# Mutations in a minibinder against a gammaproteobacterial thioesterase

A tyrosine at the end of an exposed β-strand marks the site on this thioesterase from Gammaproteobacteria. The strand offers backbone hydrogen bonds to a partner, and a neighbouring helix presents a histidine, an aspartate and a valine.

Target sequence: MSRQHLRFPHEKRVHRHQLKVRISDLNYGQHLGHDALVSLLHQARVSWWAAHGLAEWDIGGVGTVIADLAVEYRAEAFWDDCLTIELAVGEVGRKGAEIWHRIVKSHPEGEQEIAIARIGMVFFDFQARQAVAVPDVFHQVIKAPLRLSTEGLSSSESVASAENRLSSQGDVDVT

Starting 63-residue binder: SRYYSFYMRREGDDVYLYAERGDDVSFFKFNLKDLDSALKKLREWLEKQGISSFFDVLLKLIR

The two are predicted to dock like this:
């Protein structure tokens, strides 16, 4: 098995999910745990489905399973870091698709990549216990405009909106 | 600048795990039908990789 260097397909983004690292996400060494990170990737996918009124157990009447996972951990994240998880859809086969994740920590000096991950997702009929064709609704979802979800994060947009309204009312500051 | 790569692949009931750190590559394989007999070795392998807490998350991923 040769070493793999994961490259996130930026042009195929479908979703962004923002969150803050919680104390429960830390390992004993006070960093975001490798296991916790994978759980955050899962939450990002759940939030992506929810943004389209879907759930991983019911996408066009069928569920999903994970056939593979690859993760490259590039940097540490710490409590209260603000993370963005970008999702992209890679290759789409007859019964599944690649879901890519790019995890970045944002700060005033720019972005730092925390990890890149890819899963092989397979559409699955749990009753028949077999893989099934990619549902039409999945093809519709991947063509939809990019969306944002947030979890446990105080919105800078909400703060910015409040400041913008004050700025509009104080439009006389030009005066 | 230490990187760490983890890979899991599932083929039917066979599960293949790979962990890489620098030039060090470690491999573990088990079958889901034999999971109960493999649990101790899987946990020990994860401990050697420094990701013993990954045990529960990994089991959720492969259901």
């Amino acid at each position: 098995m040769s070493r793999q260097h994961l490259r996130f397909p930026h042009e195929k983004r479908v979703h962004r999910h923002q969150l803050k690292v919680r104390i429960s996400d830390l390992n004993y060494g006070q960093h975001l745990g490798h296991d916790a990170l994978v759980s955050l990737l899962h939450q990002a996918r759940v939030s992506w489905w929810a943004a389209h009124g879907l759930a991983e157990w019911d996408i066009g009447g069928v569920g999903t399973v994970i056939a593979d996972l690859a993760v490259e951990y590039r940097a540490e994240a710490f409590w209260d870091d603000c993370l963005t998880i970008e999702l992209a859809v890679g290759e789409v086969g007859r019964k599944g698709a690649e879901i890519w994740h790019r995890i970045v920590k944002s700060h005033p000096e720019g972005e730092q990549e925390i990890a890149i991950a890819r899963i092989g997702m397979v559409f699955f009929d749990f009753q028949a216990r077999q893989a099934v064709a990619v549902p039409d609704v999945f093809h519709q979802v991947i063509k939809a405009p990019l969306r944002l979800s947030t979890e446990g994060l105080s919105s800078s947009e909400s703060v910015a909106s409040a400041e913008n309204r004050l700025s509009s009312q104080g439009d006389v500051d030009v005066t | 600048s230490r990187y760490y790569s983890f890979y899991m692949r599932r083929e039917g009931d066979d599960v293949y795990l790979y962990a890489e750190r620098g030039d060090d590559v470690s491999f573990f394989k088990f079958n889901l039908k034999d999971l109960d007999s493999a649990l101790k070795k899987l946990r020990e392998w994860l401990e050697k990789q420094g990701i013993s807490s990954f045990f529960d998350v990994l089991l959720k991923l492969i259901r």

Every structure and binding outcome here is a computational prediction, and none is measured. In the starting model, the binder's first strand pairs with the target strand, with binder Y4, F6, M8 and R10 bonded to the backbone of target Y73, V71, L69 and A67, respectively. Its second helix lies against target H34, D35 and V38. Each mutant is built from and compared with the current lead, initially the starting binder.

(1) S5→A + M8→Y alters the first strand, where S5 grazes target V71 and E72, and M8 rests on target D68 and L69. The mutant outperforms the start in silico and becomes the current lead. A5 settles against target E72, Y8 keeps the methionine's contacts and adds target A67, and binder L61 meets target I66. Broader coverage of the strand may explain the gain, although this comparison cannot separate the mutations.

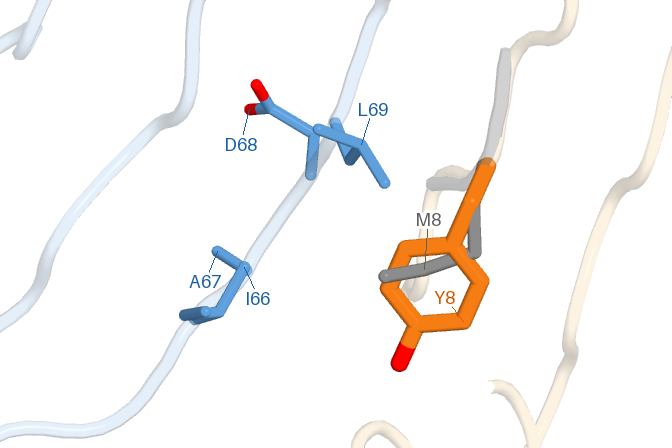
M8→Y beside target I66, A67, D68 and L69, with the old side chain gray, the new one orange and target residues blue. These views use one predicted model apiece and draw its polar contacts as dashes; the text goes by what most predictions agree on, which may be fewer bonds.

(2) F54→Q replaces a ring on the second helix that contacts target H34, D35 and V38. The predicted effect is strongly negative. The binder can no longer be placed reliably on the target, probably because a flexible, polar amide cannot supply the ring's nonpolar packing.

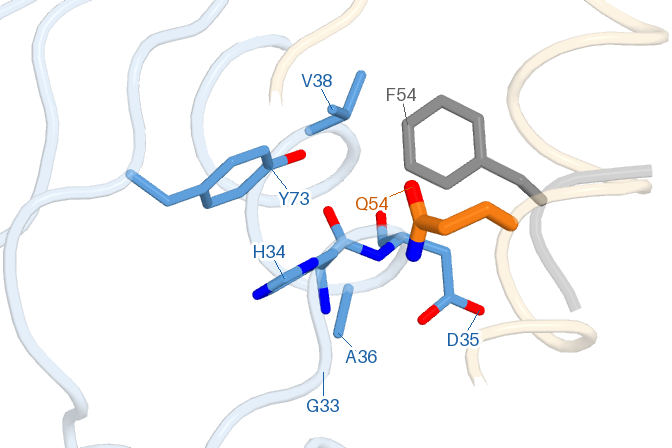
F54→Q overlaid on the earlier design's pose, near target H34, D35, V38 and Y73.

(3) Y18→K changes a second-strand residue that has no consistent target contact in the current lead. It is predicted to be very helpful and is carried forward. K18 also lacks a lasting partner on the target, so the contacts do not explain the gain. An effect on the binder's own fold or charge is possible.

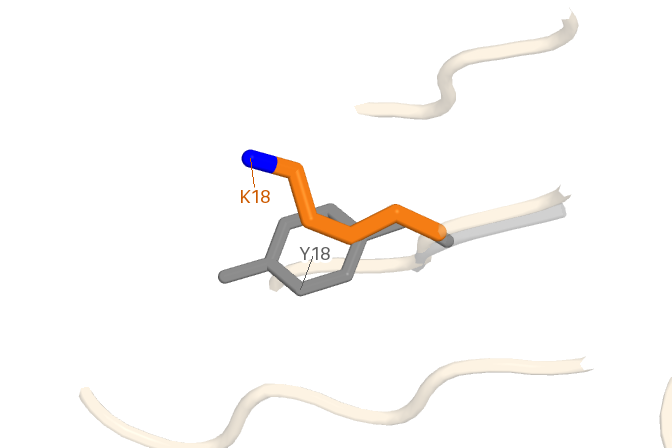
Y18→K, with no target residue near enough to be drawn.

(4) S53→D removes a second-helix serine that touches and hydrogen-bonds to target D35. This mutant underperforms in silico. The aspartate stays against D35, bringing negative charges together, and repulsion is the likely cost. Elsewhere, binder Y4 leaves target H34 and binder Y3 meets target H5.

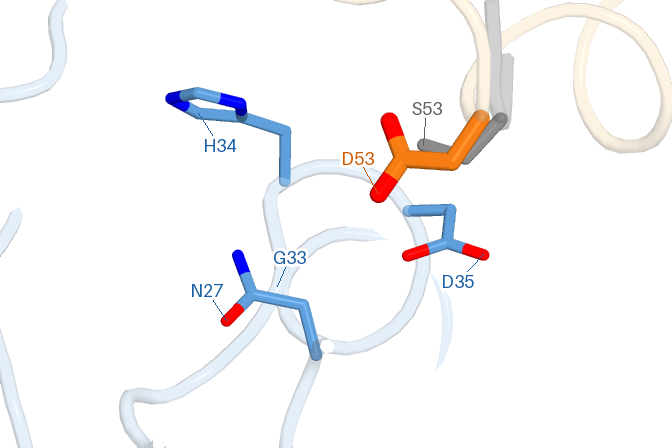
S53→D with target N27, G33, H34 and D35.

(5) S53→K puts a positive charge in place of the same serine beside target D35. The predicted effect is neutral, and the current lead keeps S53. Lysine touches D35 but shows neither the hydrogen bond nor a salt bridge. This suggests that avoiding a like charge matters more here than keeping the serine's bond.

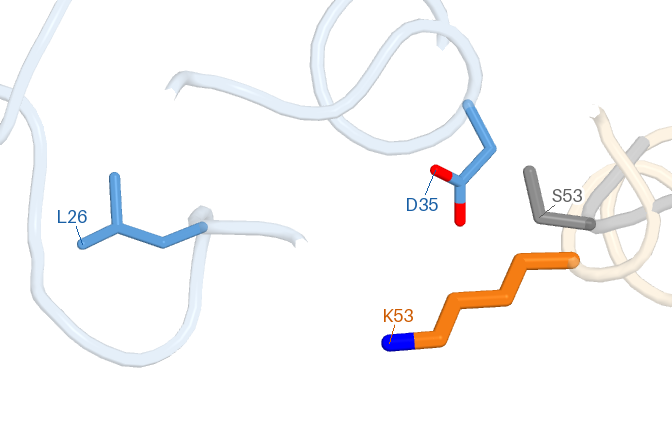
S53→K with target L26 and D35.

(6) Y4→F + F54→Y removes a hydroxyl from one ring and adds one to another. Binder Y4 contacts target H34 and Y73, while F54 now sits among target H34, D35, V38 and Y73. Together the mutations are predicted to be very harmful. Y54 hydrogen-bonds to target Y73, and the strand pairing slips: binder F4 pairs with target V71, and binder R2 with target Y73. The altered register may underlie the loss, but neither mutation is isolated as its cause.

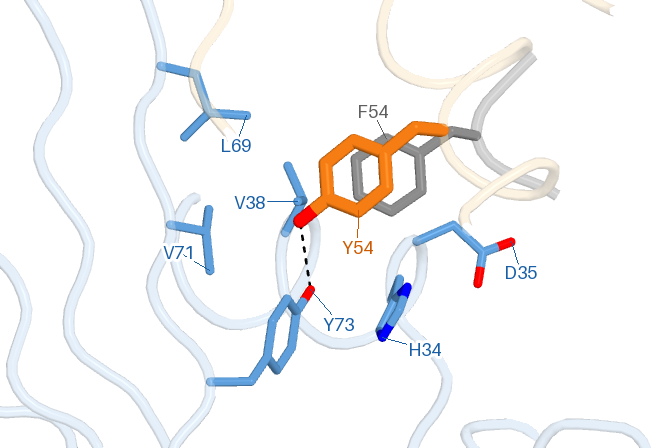
F54→Y among target H34, D35, V38, L69, V71 and Y73.

(7) A5→K lengthens a side chain that rests on target E72. In silico, the mutant underperforms by a wide margin. K5 still touches E72, without a salt bridge, and hydrogen-bonds to the backbone of target Q4, while binder Y3 moves from target R3 to R74. A long side chain may disturb the neighbouring packing despite its complementary charge.

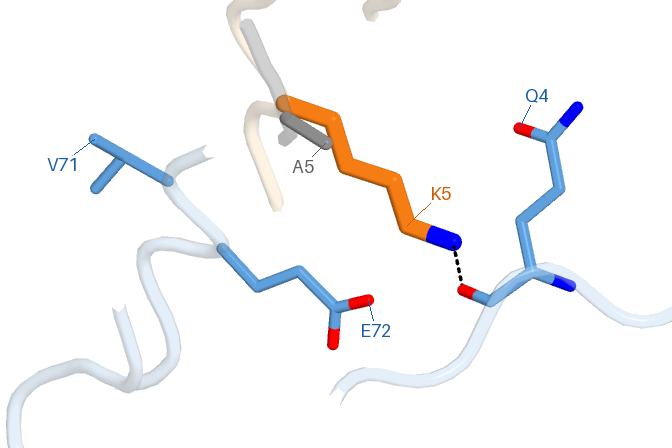
A5→K near target Q4, V71 and E72.

(8) F54→D puts an acid where the ring meets target H34, D35, V38 and Y73. A large negative effect is predicted, and no dependable binding arrangement emerges. Lost aromatic packing would account for both this result and that of glutamine, with repulsion from target D35 a possible further cost here.

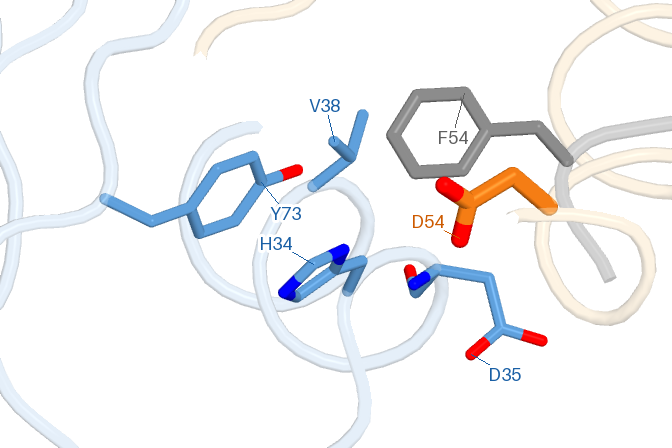
F54→D with target H34, D35, V38 and Y73.

(9) A5→L places a larger nonpolar residue at the alanine's contact with target E72. The mutation is predicted to be harmful. Leucine keeps that contact, but binder Y4 loses target H34 as binder Y3 gains target H5. Extra bulk appears to unsettle the neighbours even without a charge.

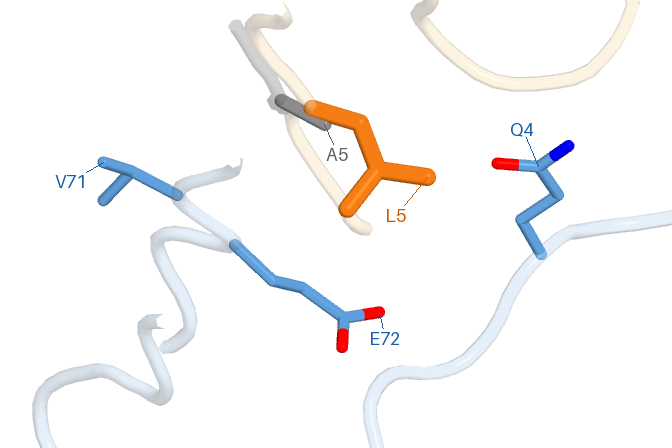
A5→L near target Q4, V71 and E72.

(10) R10→Y changes the first-strand residue whose backbone pairs with target A67. The mutant greatly underperforms in silico, and its position on the target becomes uncertain. Tyrosine could in principle make the same backbone bond, so the contacts leave the loss unexplained.

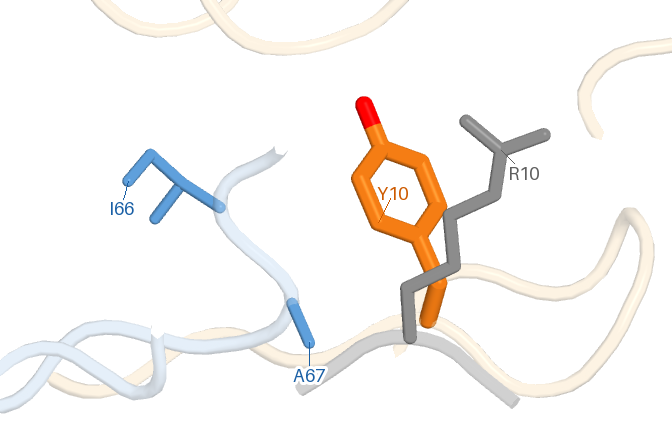
R10→Y beside target I66 and A67.

(11) A5→I exchanges the alanine against target E72 for a β-branched residue of the kind common in strands. Its predicted effect is negative. I5 still meets E72, while binder Y3 loses its packing against target R3. Small size seems to count for more here than strand preference.

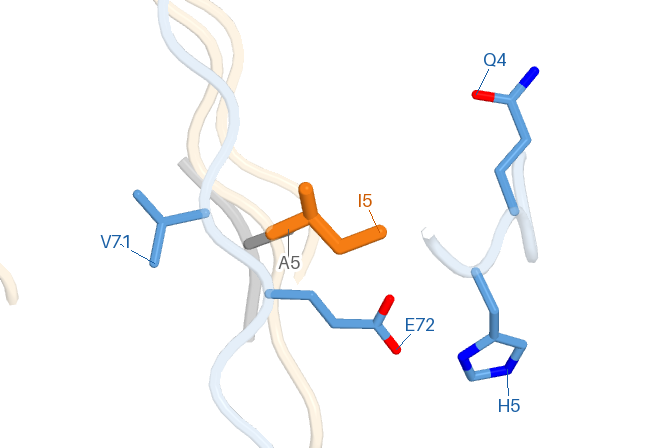
A5→I near target Q4, H5, V71 and E72.

(12) E20→D shortens a second-strand acid that makes no persistent target contact in the current lead. The change is predicted to be harmless but is not retained. D20 likewise stays unengaged and preserves the charge, which probably explains the similar result.

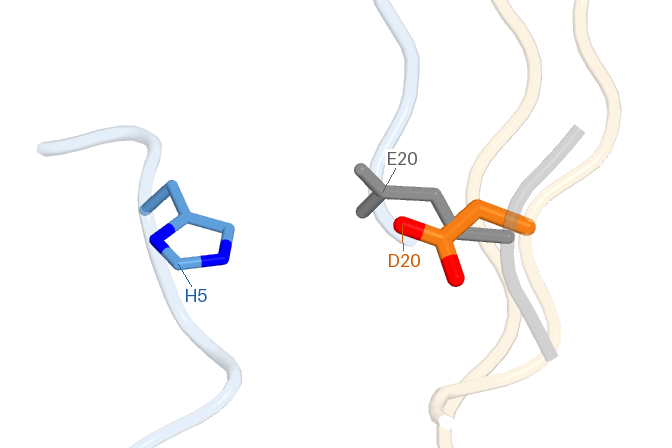
E20→D with target H5.

(13) F6→G + F54→N replaces F6, which pairs with the backbone of target V71, and F54, which lies against target H34, D35, V38 and Y73. The combination is predicted to be severely harmful, and the complex cannot be modelled with confidence. Glycine may loosen the strand while asparagine gives up the ring's packing, but their shares of the loss are unknown.

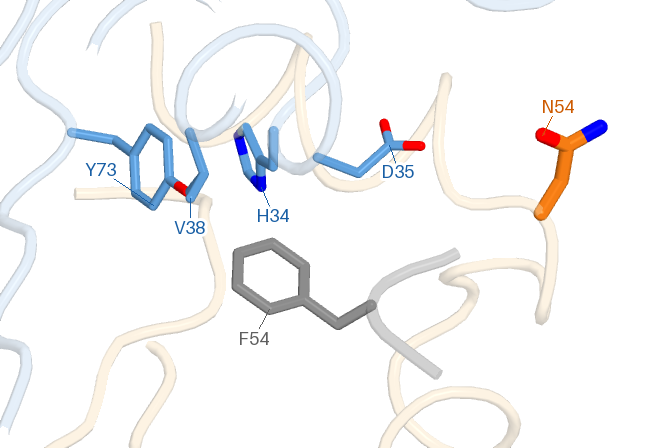
F54→N overlaid on the earlier design's pose, with target H34, D35, V38 and Y73.

(14) A5→S + Y8→W alters the alanine on target E72 and the tyrosine on target D68 and L69. This pair underperforms the current lead in silico. The binder slides along the strand: S5 now meets target A70, W8 pairs with target A67 and bonds to the backbone of target I66, and binder Y4 and F6 lose their original pairing. The new bonds apparently do not compensate for those lost.

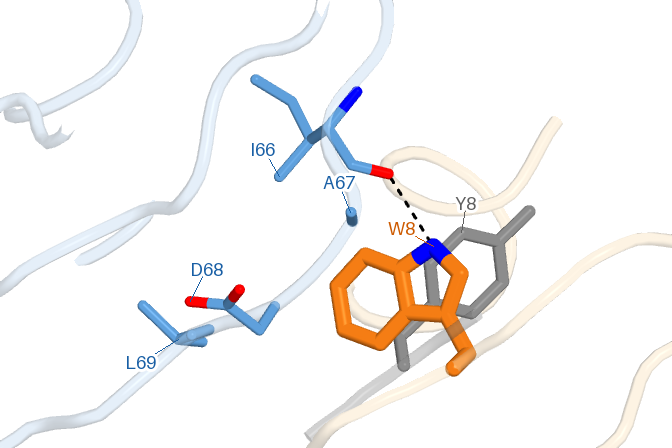
Y8→W near target I66, A67, D68 and L69, with the old binder overlaid on the new pose.

(15) Y8→W alone enlarges the ring over target D68 and L69. The predicted effect is negative. W8 keeps the original backbone pairing and spreads across target I66 to L69, but binder L61 loses target I66. Tryptophan may therefore gain its contacts at the expense of the binder's helix.

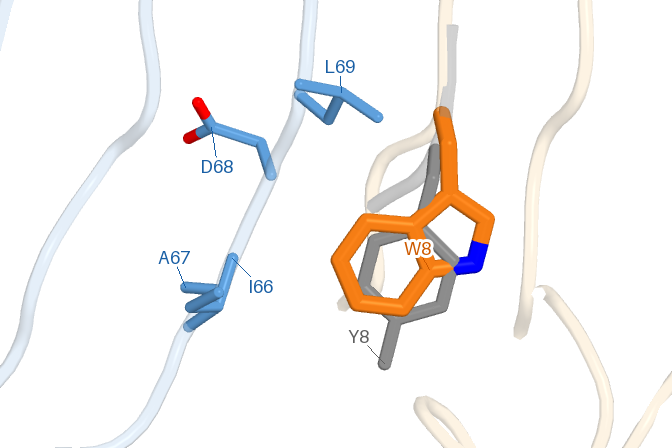
Y8→W along target I66, A67, D68 and L69.

(16) Y8→F removes the hydroxyl from the ring on target D68 and L69. The mutant performs about as well as the current lead in silico, and Y8 stays. F8 keeps the tyrosine's contacts and also touches target A67, suggesting that the hydroxyl contributes little.

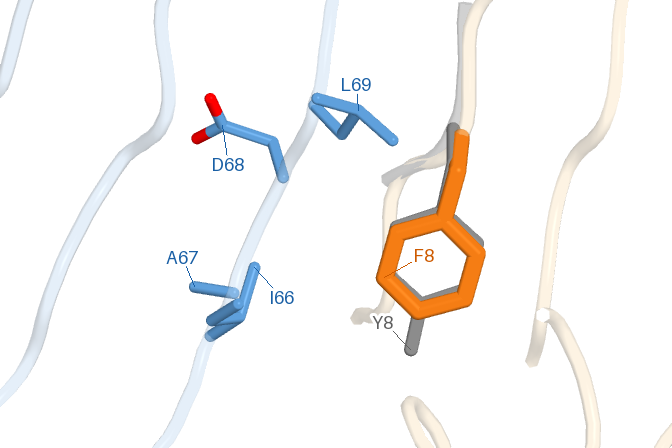
Y8→F along target I66, A67, D68 and L69.

(17) A5→S + Y8→F combines that change over target D68 and L69 with replacement of the alanine on target E72. The pair is predicted to be harmful, although both positions keep their contacts. Since Y8→F alone is neutral, serine is the likely cause, perhaps because its polar hydroxyl suits this spot less well than alanine's methyl group.

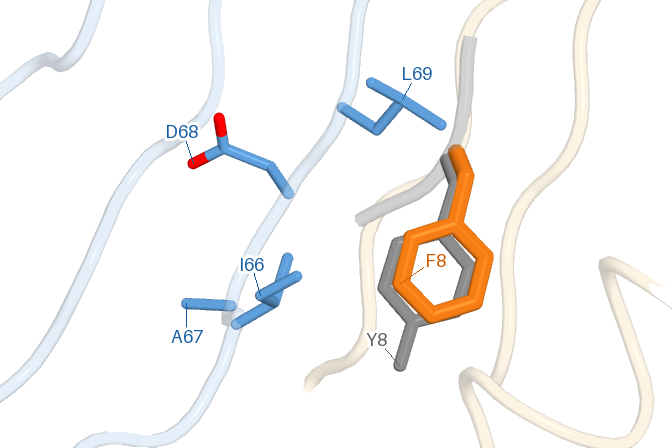
Y8→F in the double mutant, with target I66, A67, D68 and L69.

(18) I51→F changes a binder loop residue that only brushes target H34. The predicted effect is positive, and this mutant becomes the current lead. F51 lies against target H34 and Y73, and binder Y8 picks up target A67. The ring probably extends the aromatic cluster formed by binder Y4 and F54 over surface that isoleucine scarcely reaches.

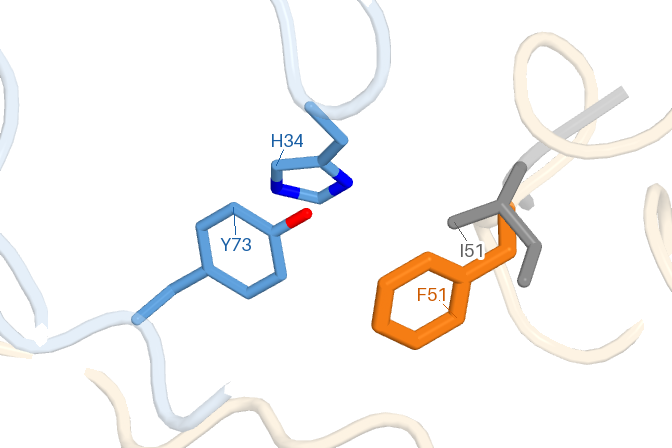
I51→F beside target H34 and Y73.

(19) R10→W replaces the arginine paired with the backbone of target A67. In silico, the mutant underperforms heavily. The backbone bond survives, so the contacts offer no explanation. Together with R10→Y, the result suggests that this position needs arginine's charge or flexibility, or tolerates large rings poorly.

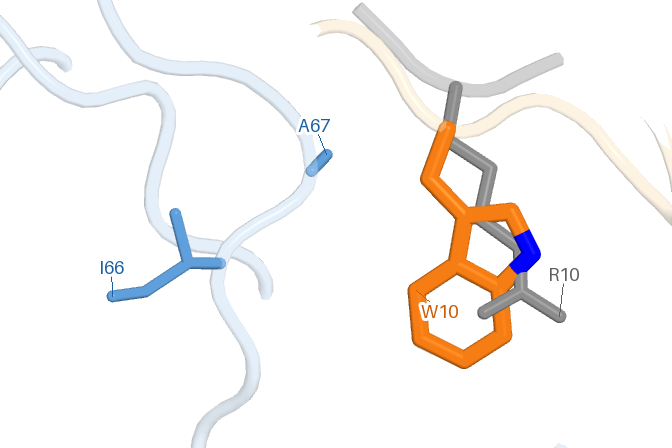
R10→W beside target I66 and A67.

The best design overall is mutant 18, which carries S5→A + M8→Y + Y18→K + I51→F. It far outperforms the starting binder in silico, and its interface is predicted with confidence.

Final sequence: SRYYAFYYRREGDDVYLKAERGDDVSFFKFNLKDLDSALKKLREWLEKQGFSSFFDVLLKLIR

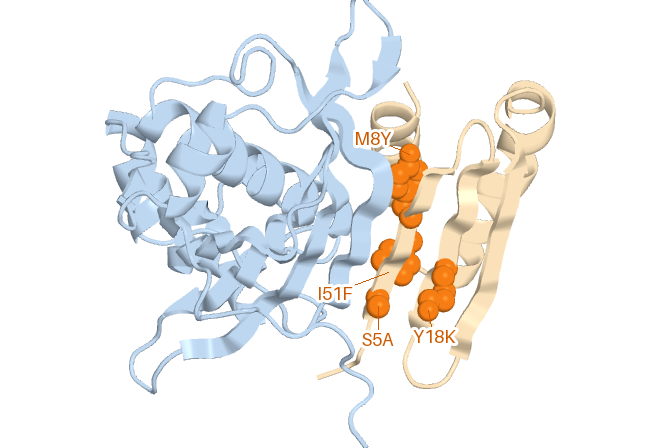
The whole final complex, with the target pale blue, the binder pale orange and side chains that differ from the start as orange spheres.

The predictions favor a binder strand paired in register with target A67 to Y73, anchored by backbone bonds from binder positions 4, 6, 8 and 10. Along it, they prefer a small, nonpolar alanine at position 5 to serine, leucine, isoleucine and especially lysine. Position 8 suits tyrosine or phenylalanine over target D68 and L69, but tryptophan appears too large. Position 10 fares much better with arginine than with tyrosine or tryptophan.

They also favor an aromatic cluster around target H34 and Y73, formed by binder Y4, F51 and F54, with F54 reaching target V38. Next to target D35, binder position 53 accepts serine or lysine. Away from the contacts, lysine is strongly preferred to tyrosine at binder position 18, for reasons that remain unclear. The models argue against polar replacements for F54, negative charge facing target D35, and combinations that shift the strand out of register.